# Reshaping a nanobody surface against a TonB family protein

Target sequence, energy transducer TonB family protein from Pseudomonadota: MGRYVGLLRPMIQQNLHVPAALRAMGLSGKATVEFEISPTGQLLWAKIIQPSPLSAVNRAALAAVKDGGFPPFLKKMPQRNTVFQIDVEVGAGSS

Starting binder sequence, a nanobody: QVQLQESGGGLVQAGGSLRLSCAASGTISSNNVMGWYRQAPGKEREFVATIPDDGSPYYADSVKGRFTISRDNAKNTVYLQMNSLKPEDTAVYYCAVLLYGPGSKRYWGQGTQVTVSS

Modelled complex:
Amino acid sequence: MGRYVGLLRPMIQQNLHVPAALRAMGLSGKATVEFEISPTGQLLWAKIIQPSPLSAVNRAALAAVKDGGFPPFLKKMPQRNTVFQIDVEVGAGSS
Amino acid sequence: QVQLQESGGGLVQAGGSLRLSCAASGTISSNNVMGWYRQAPGKEREFVATIPDDGSPYYADSVKGRFTISRDNAKNTVYLQMNSLKPEDTAVYYCAVLLYGPGSKRYWGQGTQVTVSS
């Protein structure tokens, strides 16, 4: 279970499109997304359960999960639809 | 607790259509996902379609373009319009409600048989 979640987090972050408004303003935020995926990696639903105050963060976080191409479950995992919660960080790549 | 009652199943010719309904009663929080799952003989129950409270639908690849899920929040009812039915759609169809977020719970209906003849 934890190994699979470790695969999901970078995949969601790779899928993330930081909104131009957040980049321009140097803003960032975090939203918690709850979602369910099948053993073959198909998304069944996704919802924000802990929103950022910035609506652009919430929209980007949800889109990253919805657009995710999730891998099949690892062989040792129970092969049934499973609910996950992941914190998605959305932000400007400022330095 | 939530009770679910499915209706609308039956026998239909391939290429035909059916509309399933599922009414939910009892205590239902606003944070919910309603959906349809199916189980063919000798197979595991599989996802067909879901629709969260915001109305954004999700579909299994095998039914995309043929099935349409919708909901009426005032009636706590979810619908599945099934078009262009194929024999491989033959299964018992189960309604489900997931109350997501803290203290999440999942409830299942009794199922309704859909049989698609060739």
């Amino acid at each position: 279970m934890g190994r699979y979640v470790g695969l999901l987090r970078p995949m969601i972050q790779q899928n993330l499109h930081v909104p131009a408004a957040l980049r321009a303003m140097g803003l960032s935020g975090k939203a918690t997304v709850e979602f369910e995926i099948s053993p073959t990696g198909q998304l069944l639903w996704a919802k924000i359960i802990q929103p950022s105050p910035l609506s652009a963060v919430n929209r980007a976080a949800l889109a990253a999960v919805k657009d995710g191409g999730f891998p099949p479950f690892l062989k040792k995992m129970p092969q049934r639809n499973t609910v996950f919660q992941i914190d998605v960080e959305v932000g400007a790549g400022s330095s | 607790q939530v009770q679910l009652q499915e209706s609308g199943g039956g026998l239909v010719q391939a290429g035909g259509s059916l509309r399933l309904s599922c009414a939910a009663s009892g205590t239902i929080s606003s944070n919910n996902v309603m959906g349809w799952y199916r189980q063919a003989p000798g197979k595991e129950r599989e996802f067909v379609a879901t629709i969260p409270d915001d109305g954004s639908p999700y579909y299994a690849d095998s039914v995309k373009g043929r099935f349409t899920i919708s909901r009426d929040n005032a009636k706590n009812t979810v619908y599945l319009q099934m078009n262009s039915l194929k024999p491989e759609d033959t299964a018992v169809y189960y309604c489900a409600v997931l109350l997501y977020g803290p203290g999440s719970k999942r409830y299942w209906g009794q199922g309704t048989q859909v049989t698609v003849s060739s």

## The site

TonB proteins pass energy from the inner membrane of Gram-negative bacteria to transporters in the outer membrane. The structures and binding outcomes here are all computed, and only experiments could confirm them.

The target offers a mixed surface. Its centre is a strand running from L44 to I49, where greasy residues (L44, W45, I48, I49) sit alongside a positive one, K47. L43 and Q42 lie in the loop just before it. To one side is K66, on a helix. Two acidic residues, E34 and E36, sit on a neighbouring strand, and V83 and Q85 lie on another.

The starting nanobody meets this surface with all three of its CDR loops and some framework. In CDR1, V33 packs against the target's W45. In CDR2, T50 hydrogen-bonds to the backbone of L44, S56 hydrogen-bonds to K66, and D54 forms a salt bridge with K47, which P52 also touches. Y58 lies across L43, L44, W45 and K66 and hydrogen-bonds to the backbone of A46. In CDR3, L98 packs on W45, Y100 covers W45, K47 and I49, the backbone of G101 hydrogen-bonds to E34, and R106 pairs with E36. Framework residue F47 rests on Q42 and L44.

Each round below changes the best design so far, called the parent. Try to guess each answer before reading on.

## Round 1: S56E, Y58R and Y100H

What happens when two CDR2 residues become charged, S56E and Y58R, while CDR3 takes the mutation Y100H?

Result: The combination is predicted to be strongly damaging, and the starting design remains the parent. In the parent, S56 hydrogen-bonds to the target's K66, Y58 covers L43 to W45 and K66, and Y100 packs on W45, K47 and I49. With all three changed, the model finds no reliable placement for the new side chains. R58 would bring positive charge towards K66, which probably doesn't help, but the round can't say which mutation does the harm.

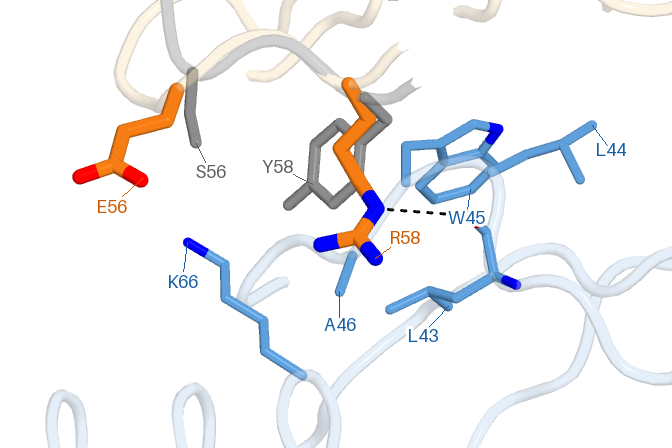
Close-up of Y58R and S56E near target residues L43, L44, W45, A46 and K66, with the old side chains gray, the new ones orange and the target's residues blue. Throughout, dashed lines are the polar contacts of just the one model drawn; the text counts only contacts that most of the models share.

## Round 2: Y100R

What if the CDR3 tyrosine at position 100 becomes arginine, with nothing else altered?

Result: Predicted affinity falls sharply, so the parent is unchanged. Y100 is an aromatic residue packed on the target's W45, K47 and I49. R100 has no dependable modelled position there. A likely reason is charge: arginine is positive, as is K47, and it gives up the aromatic ring that suited W45 and I49. As the only mutation in the round, Y100R carries the whole predicted loss.

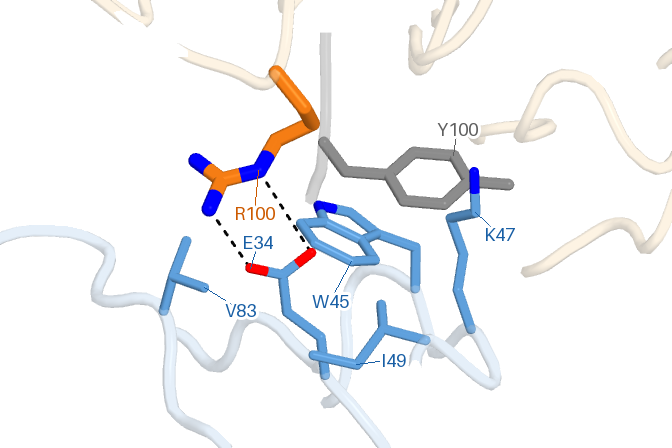
Close-up of Y100R near target residues E34, W45, K47, I49 and V83.

## Round 3: V33L and Y58W

Can two larger hydrophobic side chains, V33L in CDR1 and Y58W in CDR2, take over from the originals?

Result: The modelled interface deteriorates badly, and the parent stays. V33 packs on the target's W45, while Y58 combines broad packing with a hydrogen bond to the backbone of A46. Neither L33 nor W58 is placed with confidence. Both replacements are bulkier than what they replace, so crowding is a possible cause, though the two effects can't be separated.

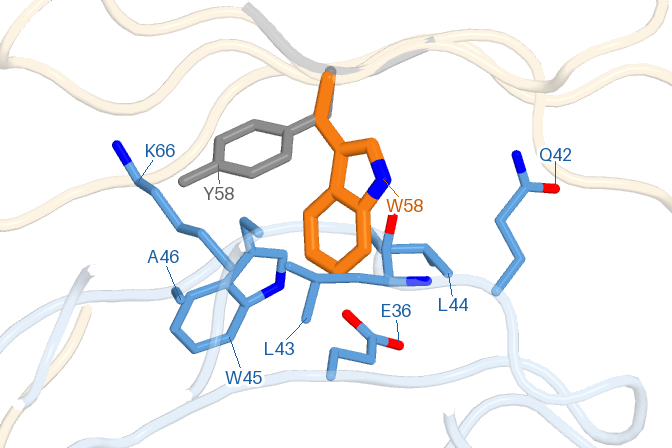
Close-up of Y58W, laid onto the earlier design's pose, near target residues E36, Q42, L43, L44, W45, A46 and K66.

## Round 4: S56N, Y58F and L98M

How does the binder respond to three conservative mutations, S56N and Y58F in CDR2 and L98M in CDR3?

Result: This set is predicted to be damaging, though less severely than the earlier ones, and the parent is kept. N56 still hydrogen-bonds to the target's K66. F58 keeps the packing of Y58 and adds A46, but loses the hydrogen bond to A46's backbone. M98 makes only slight contact with W45, where L98 packed properly. The salt bridge from D54 to K47 and the backbone hydrogen bond from Y59 to Q42 also disappear, while Y100 gains packing on E34. Phenylalanine has no hydroxyl, which may account for part of the drop.

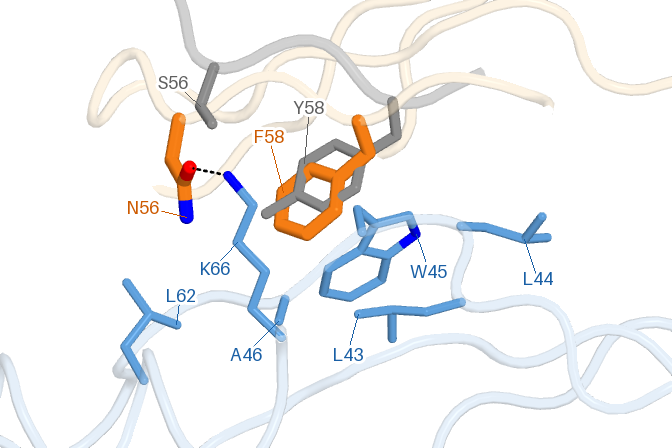
Close-up of Y58F and S56N near target residues L43, L44, W45, A46, L62 and K66.

## Round 5: T50I, S56D and Y58F

What do three CDR2 mutations do together: T50I, S56D and Y58F?

Result: Predicted affinity falls a long way, and the parent holds its place. T50 and Y58 each hydrogen-bond to the target's backbone, at L44 and A46, and S56 hydrogen-bonds to K66. The model gives none of the three replacements a trustworthy position. Isoleucine and phenylalanine both lack the hydroxyl of the residue they replace, so lost polar contacts are a plausible cause. An acid at 56 might have been expected to suit K66, but this set doesn't test it alone.

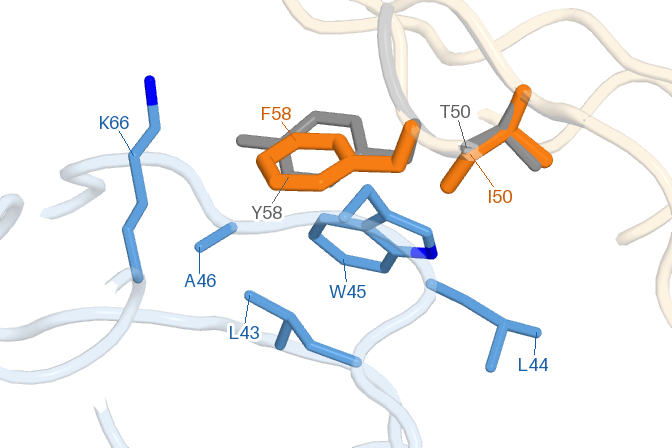
Close-up of Y58F and T50I, laid onto the earlier design's pose, near target residues L43, L44, W45, A46 and K66.

## Round 6: Y58F and G101N

Does the outcome change when Y58F is paired with a CDR3 mutation, G101N?

Result: The pair is predicted to be strongly damaging, and the parent carries on. Y58 supplies packing and a hydrogen bond to the backbone of the target's A46, while G101 uses its own backbone to hydrogen-bond to E34. Neither F58 nor N101 settles into a reliable modelled position. Asparagine is larger than glycine and may disturb the loop, but Y58F could equally be responsible.

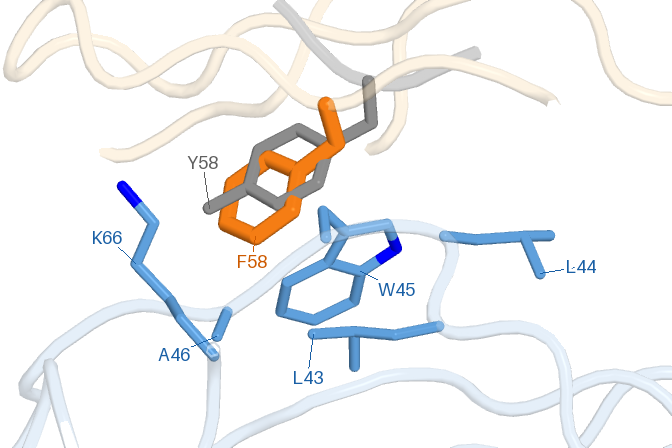
Close-up of Y58F near target residues L43, L44, W45, A46 and K66.

## Round 7: L98Y and Y100F

What if CDR3 gains a tyrosine at one position and loses one at another, through L98Y and Y100F?

Result: The modelled interface improves, and this design becomes the new parent. L98 touched only the target's W45. Y98 packs on E34, W45 and V83 and hydrogen-bonds to E34. F100 keeps the contacts of Y100 with W45, K47 and I49 and adds E34. Elsewhere, N31 now hydrogen-bonds to K47 and T50 packs on W45, while P52 and D54 lose their contacts with K47 and G101 loses its hydrogen bond to E34. Tyrosine's mix of ring and hydroxyl probably suits a spot that is both greasy and acidic, though the two mutations share the credit.

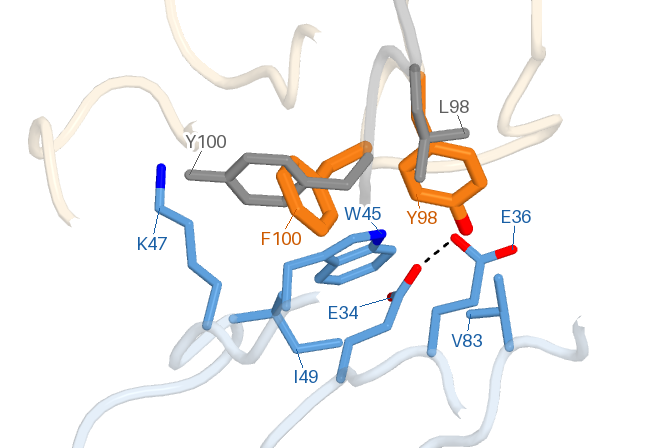
Close-up of Y100F and L98Y near target residues E34, E36, W45, K47, I49 and V83.

## Round 8: S56W

What does one very large aromatic side chain do in CDR2, in place of the small serine at position 56?

Result: S56W is predicted to be advantageous, and it is carried forward into the new parent. S56 made a hydrogen bond to the target's K66; W56 packs on that lysine instead. The only other recorded change is that Y98 no longer packs on E34. Tryptophan's broad surface can probably cover the long carbon chain of a lysine, which seems here to outweigh the lost hydrogen bond. With a single mutation, the predicted gain belongs to W56.

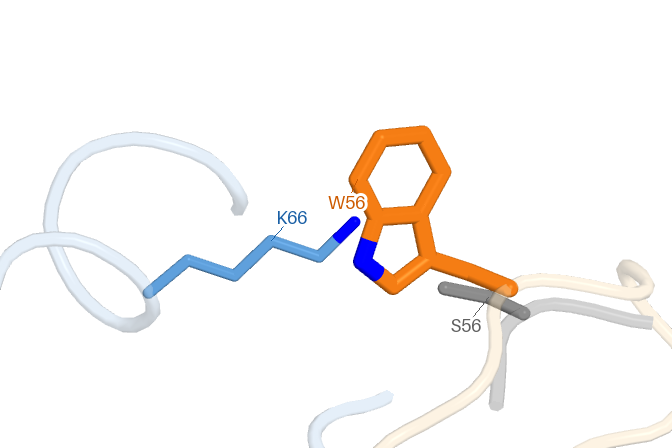
Close-up of S56W near target residue K66.

## Round 9: N31D, Y58W and F100Y

How does the new parent take a mutation in each CDR: N31D, Y58W and F100Y?

Result: Predicted affinity drops steeply, and the parent is retained. N31 hydrogen-bonds to the target's K47, Y58 anchors CDR2 on L43 to A46, and F100 packs on E34, W45, K47 and I49. None of the replacements has a confident modelled position. D31 would at least carry the opposite charge to K47, so charge gives no obvious reason for the failure. Y58W has now appeared in two strongly damaging sets, which raises suspicion but proves nothing.

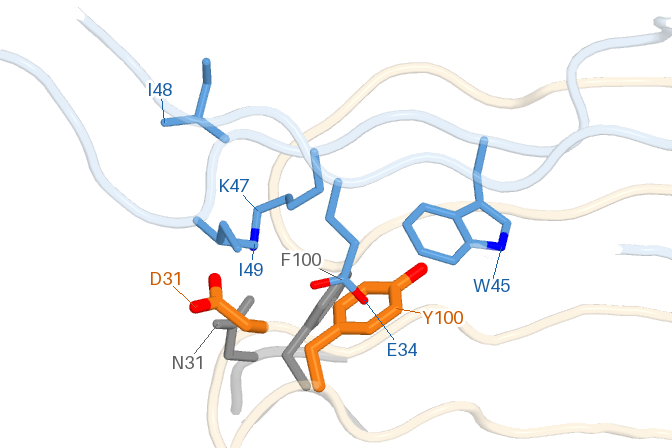
Close-up of F100Y and N31D, laid onto the earlier design's pose, near target residues E34, W45, K47, I48 and I49.

## Round 10: V33N and D53M

What follows from swapping character at two positions, with V33N turning a greasy residue polar and D53M turning an acid greasy?

Result: The swap is predicted to be highly damaging, so the parent doesn't change. V33 packs on the target's W45, and in this parent D53 forms a salt bridge with K47. N33 and M53 both lack a dependable placement. Methionine has no charge to offer K47, and asparagine is a poorer match for W45, so either loss could contribute.

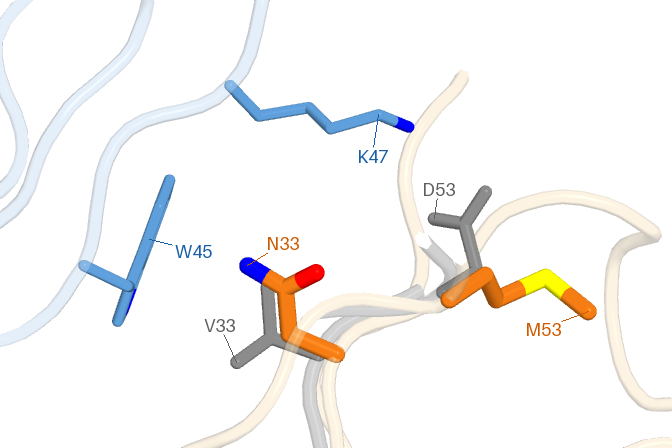
Close-up of V33N and D53M, laid onto the earlier design's pose, near target residues W45 and K47.

## Round 11: Y58N

Can a small polar residue replace the CDR2 tyrosine when Y58N is made alone?

Result: No; the modelled interface deteriorates severely, and the parent stays. Y58 packs on the target's L43, L44, W45 and K66 and hydrogen-bonds to the backbone of A46. N58 reaches only L44, through packing and a hydrogen bond to its backbone. D54 regains a salt bridge with K47, but that doesn't make up the difference. Asparagine is probably too small to cover this greasy patch.

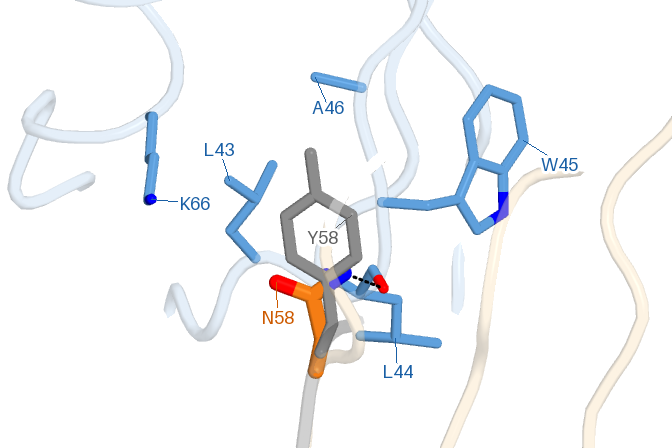
Close-up of Y58N near target residues L43, L44, W45, A46 and K66.

## Round 12: T50S and Y58T

What if two CDR2 residues shrink together, T50S and Y58T?

Result: The pair is predicted to be strongly damaging, leaving the parent as it was. S50 keeps the hydrogen bond to the backbone of the target's L44 but loses T50's packing on W45. T58 touches only L44. F47 and Y59 both lose contact with Q42, while D54 gains a salt bridge with K47. Lost surface at position 58 is a reasonable suspect, in keeping with Y58N, but T50S isn't cleared by this round.

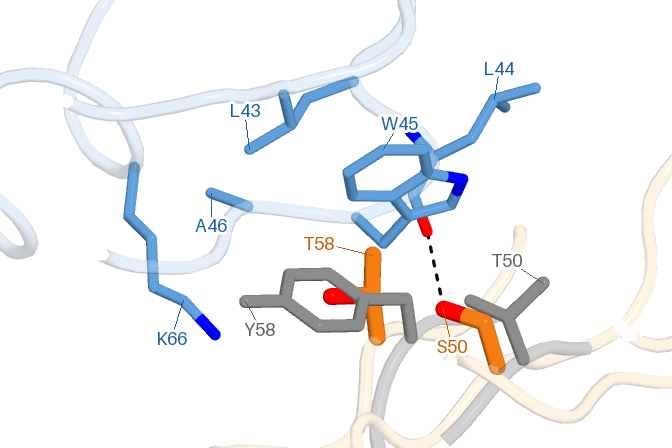
Close-up of Y58T and T50S near target residues L43, L44, W45, A46 and K66.

## Round 13: T50S, F100L and G101S

How does T50S fare beside two CDR3 mutations, F100L and G101S?

Result: Predicted affinity rises, and this triple mutant is the new parent. S50 again keeps its hydrogen bond to the backbone of the target's L44 and gives up W45. L100 packs on the same four residues as F100: E34, W45, K47 and I49. The clearest gain is at 101, where G101 had no steady contact and S101 hydrogen-bonds to E34 and Q85 through its side chain and to E34 through its backbone. P52 regains K47, while F47 loses Q42. Serine's small polar side chain may suit these polar neighbours, but the gain belongs to the set.

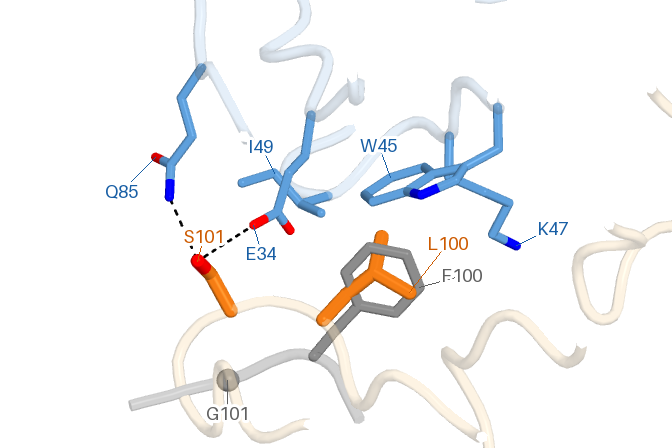
Close-up of F100L and G101S near target residues E34, W45, K47, I49 and Q85.

## Round 14: S50T, Y58F and Y98K

What happens when S50T restores the earlier threonine while Y58F and Y98K alter two tyrosines?

Result: The set is predicted to be strongly damaging, and the parent remains. T50 recovers its packing on the target's W45, and F58 packs widely, from L43 to A46 and on K66, but without the hydrogen bond to A46's backbone. K98 keeps only W45, losing the hydrogen bond to E34 and the packing on V83. Added packing doesn't rescue the design; the lost hydroxyls at 58 and 98 are a likely part of the reason.

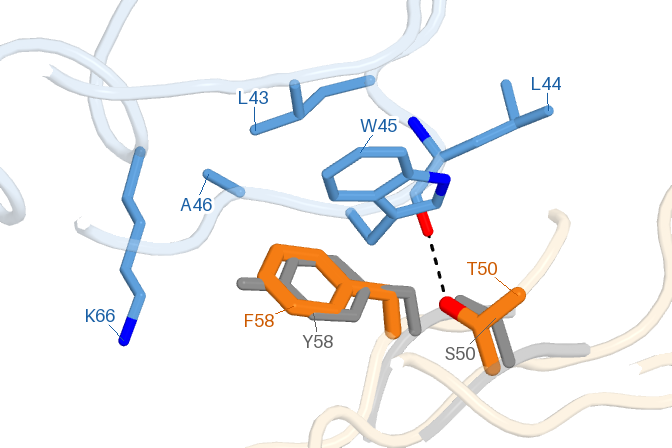
Close-up of Y58F and S50T near target residues L43, L44, W45, A46 and K66.

## Round 15: Y58H

Is a smaller aromatic ring enough at position 58, with Y58H as the only mutation?

Result: Predicted affinity falls heavily, and the parent is kept. H58 still packs on the target's L43, L44 and W45, just as Y58 does, but the hydrogen bond to the backbone of A46 is gone. D54 gains a salt bridge with K47, again without compensating. Since the packing partners are unchanged, the missing hydrogen bond is the likeliest explanation in the contacts.

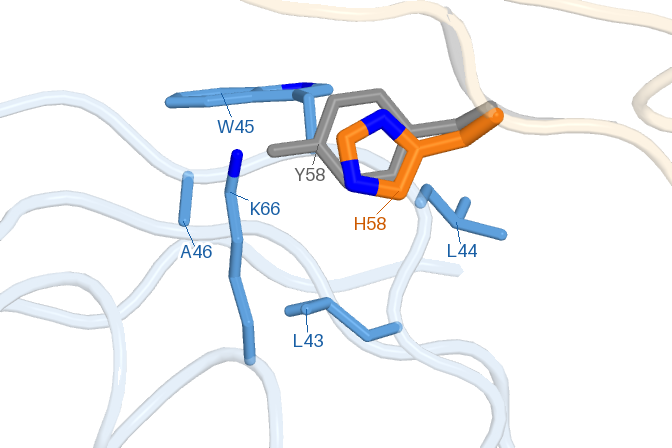
Close-up of Y58H near target residues L43, L44, W45, A46 and K66.

## Round 16: Y98I and L100H

What if CDR3 becomes greasier at 98 and more polar at 100, through Y98I and L100H?

Result: The exchange is predicted to be damaging, plainly but not drastically, and the parent stands. I98 packs on the target's W45 but loses E34 and V83. H100 touches only I49, where L100 also covered E34, W45 and K47. P52 and D53 lose K47, V33 gains it, N31 now reaches it through its backbone, and S104 hydrogen-bonds to E34. Isoleucine can't replace tyrosine's hydrogen bond, and polar histidine probably suits the greasy patch less well than leucine.

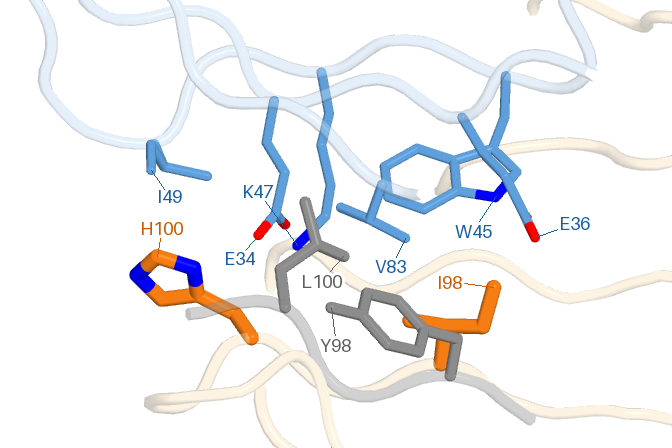
Close-up of L100H and Y98I near target residues E34, E36, W45, K47, I49 and V83.

## Round 17: P52L and S104R

Do P52L in CDR2 and S104R in CDR3 change the binding?

Result: The modelled interface deteriorates greatly, and the parent holds. Yet L52 still packs on the target's K47, as P52 does, and R104 brushes E34 and Q85 where S104 grazed E34. N31 even adds packing on K47. These contacts don't explain the size of the predicted loss, and the two mutations can't be told apart.

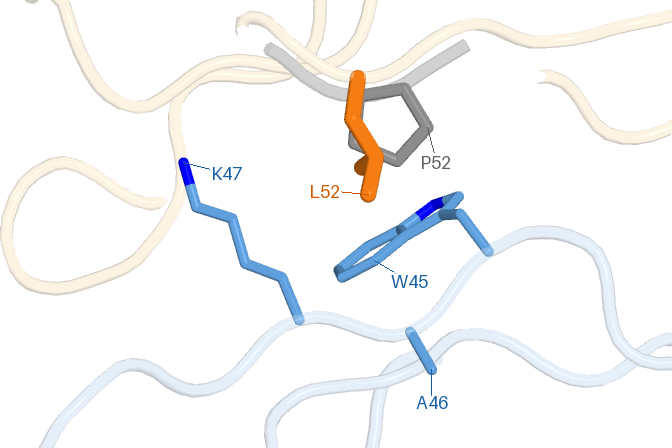
Close-up of P52L near target residues W45, A46 and K47.

## Round 18: Y98W

Will a larger aromatic residue do at position 98, with Y98W made alone?

Result: Y98W is predicted to be severely damaging, so the parent is unchanged. Y98 hydrogen-bonds to the target's E34 and packs on W45 and V83. W98 gets no confident position in the model. Tryptophan is bulkier and lacks tyrosine's hydroxyl, and either difference could be behind the loss.

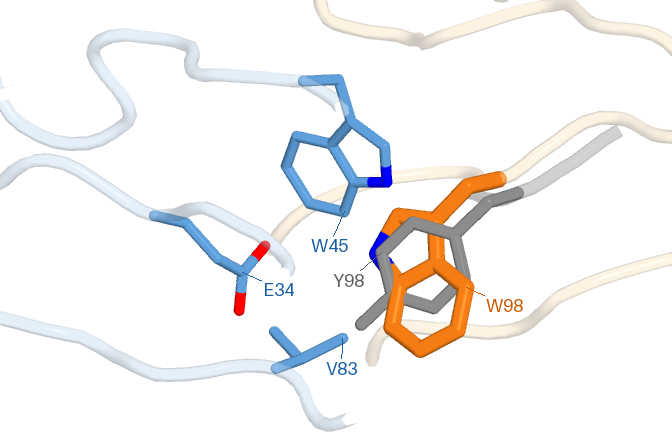
Close-up of Y98W near target residues E34, W45 and V83.

## The design after the last round

The best design is the parent set by T50S, F100L and G101S. Relative to the start it carries T50S, S56W, L98Y, Y100L and G101S, and its predicted binding is far better.

Final binder sequence: QVQLQESGGGLVQAGGSLRLSCAASGTISSNNVMGWYRQAPGKEREFVASIPDDGWPYYADSVKGRFTISRDNAKNTVYLQMNSLKPEDTAVYYCAVYLLSPGSKRYWGQGTQVTVSS

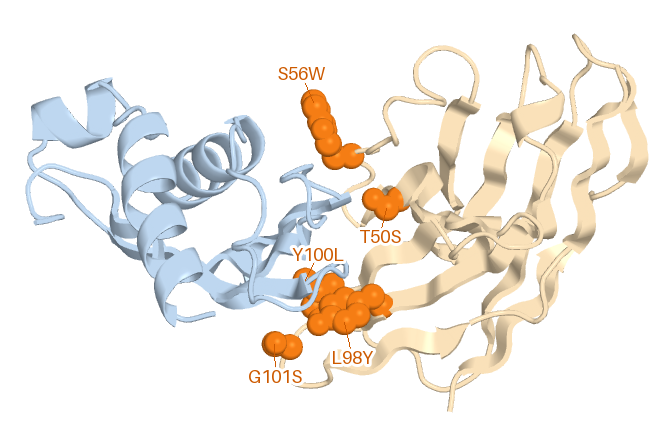
The whole final complex, with the target pale blue, the binder pale orange and the side chains that differ from the start shown as orange spheres.

## What this target wants from a binder

The predictions favor a greasy centre with well-placed polar contacts around it. Binder position 58 is the clearest anchor. It wants tyrosine, which covers the target's L43, L44 and W45 and hydrogen-bonds to the backbone of A46. Asparagine and histidine each fail alone, and every set containing phenylalanine, tryptophan, threonine or arginine there also loses.

Position 98 favors tyrosine too, for W45, V83 and E34 together. Tryptophan fails alone; lysine, isoleucine and methionine appear only in losing sets. Position 100 wants a hydrophobic side chain over W45, K47 and I49. Phenylalanine and leucine both occur in improved designs, arginine is damaging by itself, and histidine appears only in losing sets.

At 56, tryptophan over K66 is a gain in its own right. At 101, serine looks useful beside E34 and Q85, although its gain comes with two other mutations. At 50, a small hydroxyl residue, serine or threonine, keeps the hydrogen bond to the backbone of L44; isoleucine was tried only in a losing set.

Around K47, the final model uses N31, P52 and D53, so it seems prudent to leave them alone, along with V33 on W45, although none was tested singly. R106, paired with E36, was never varied. Above all, avoid placing positive charge near K47, and avoid trading the tyrosines at 58 and 98 for residues that merely resemble them.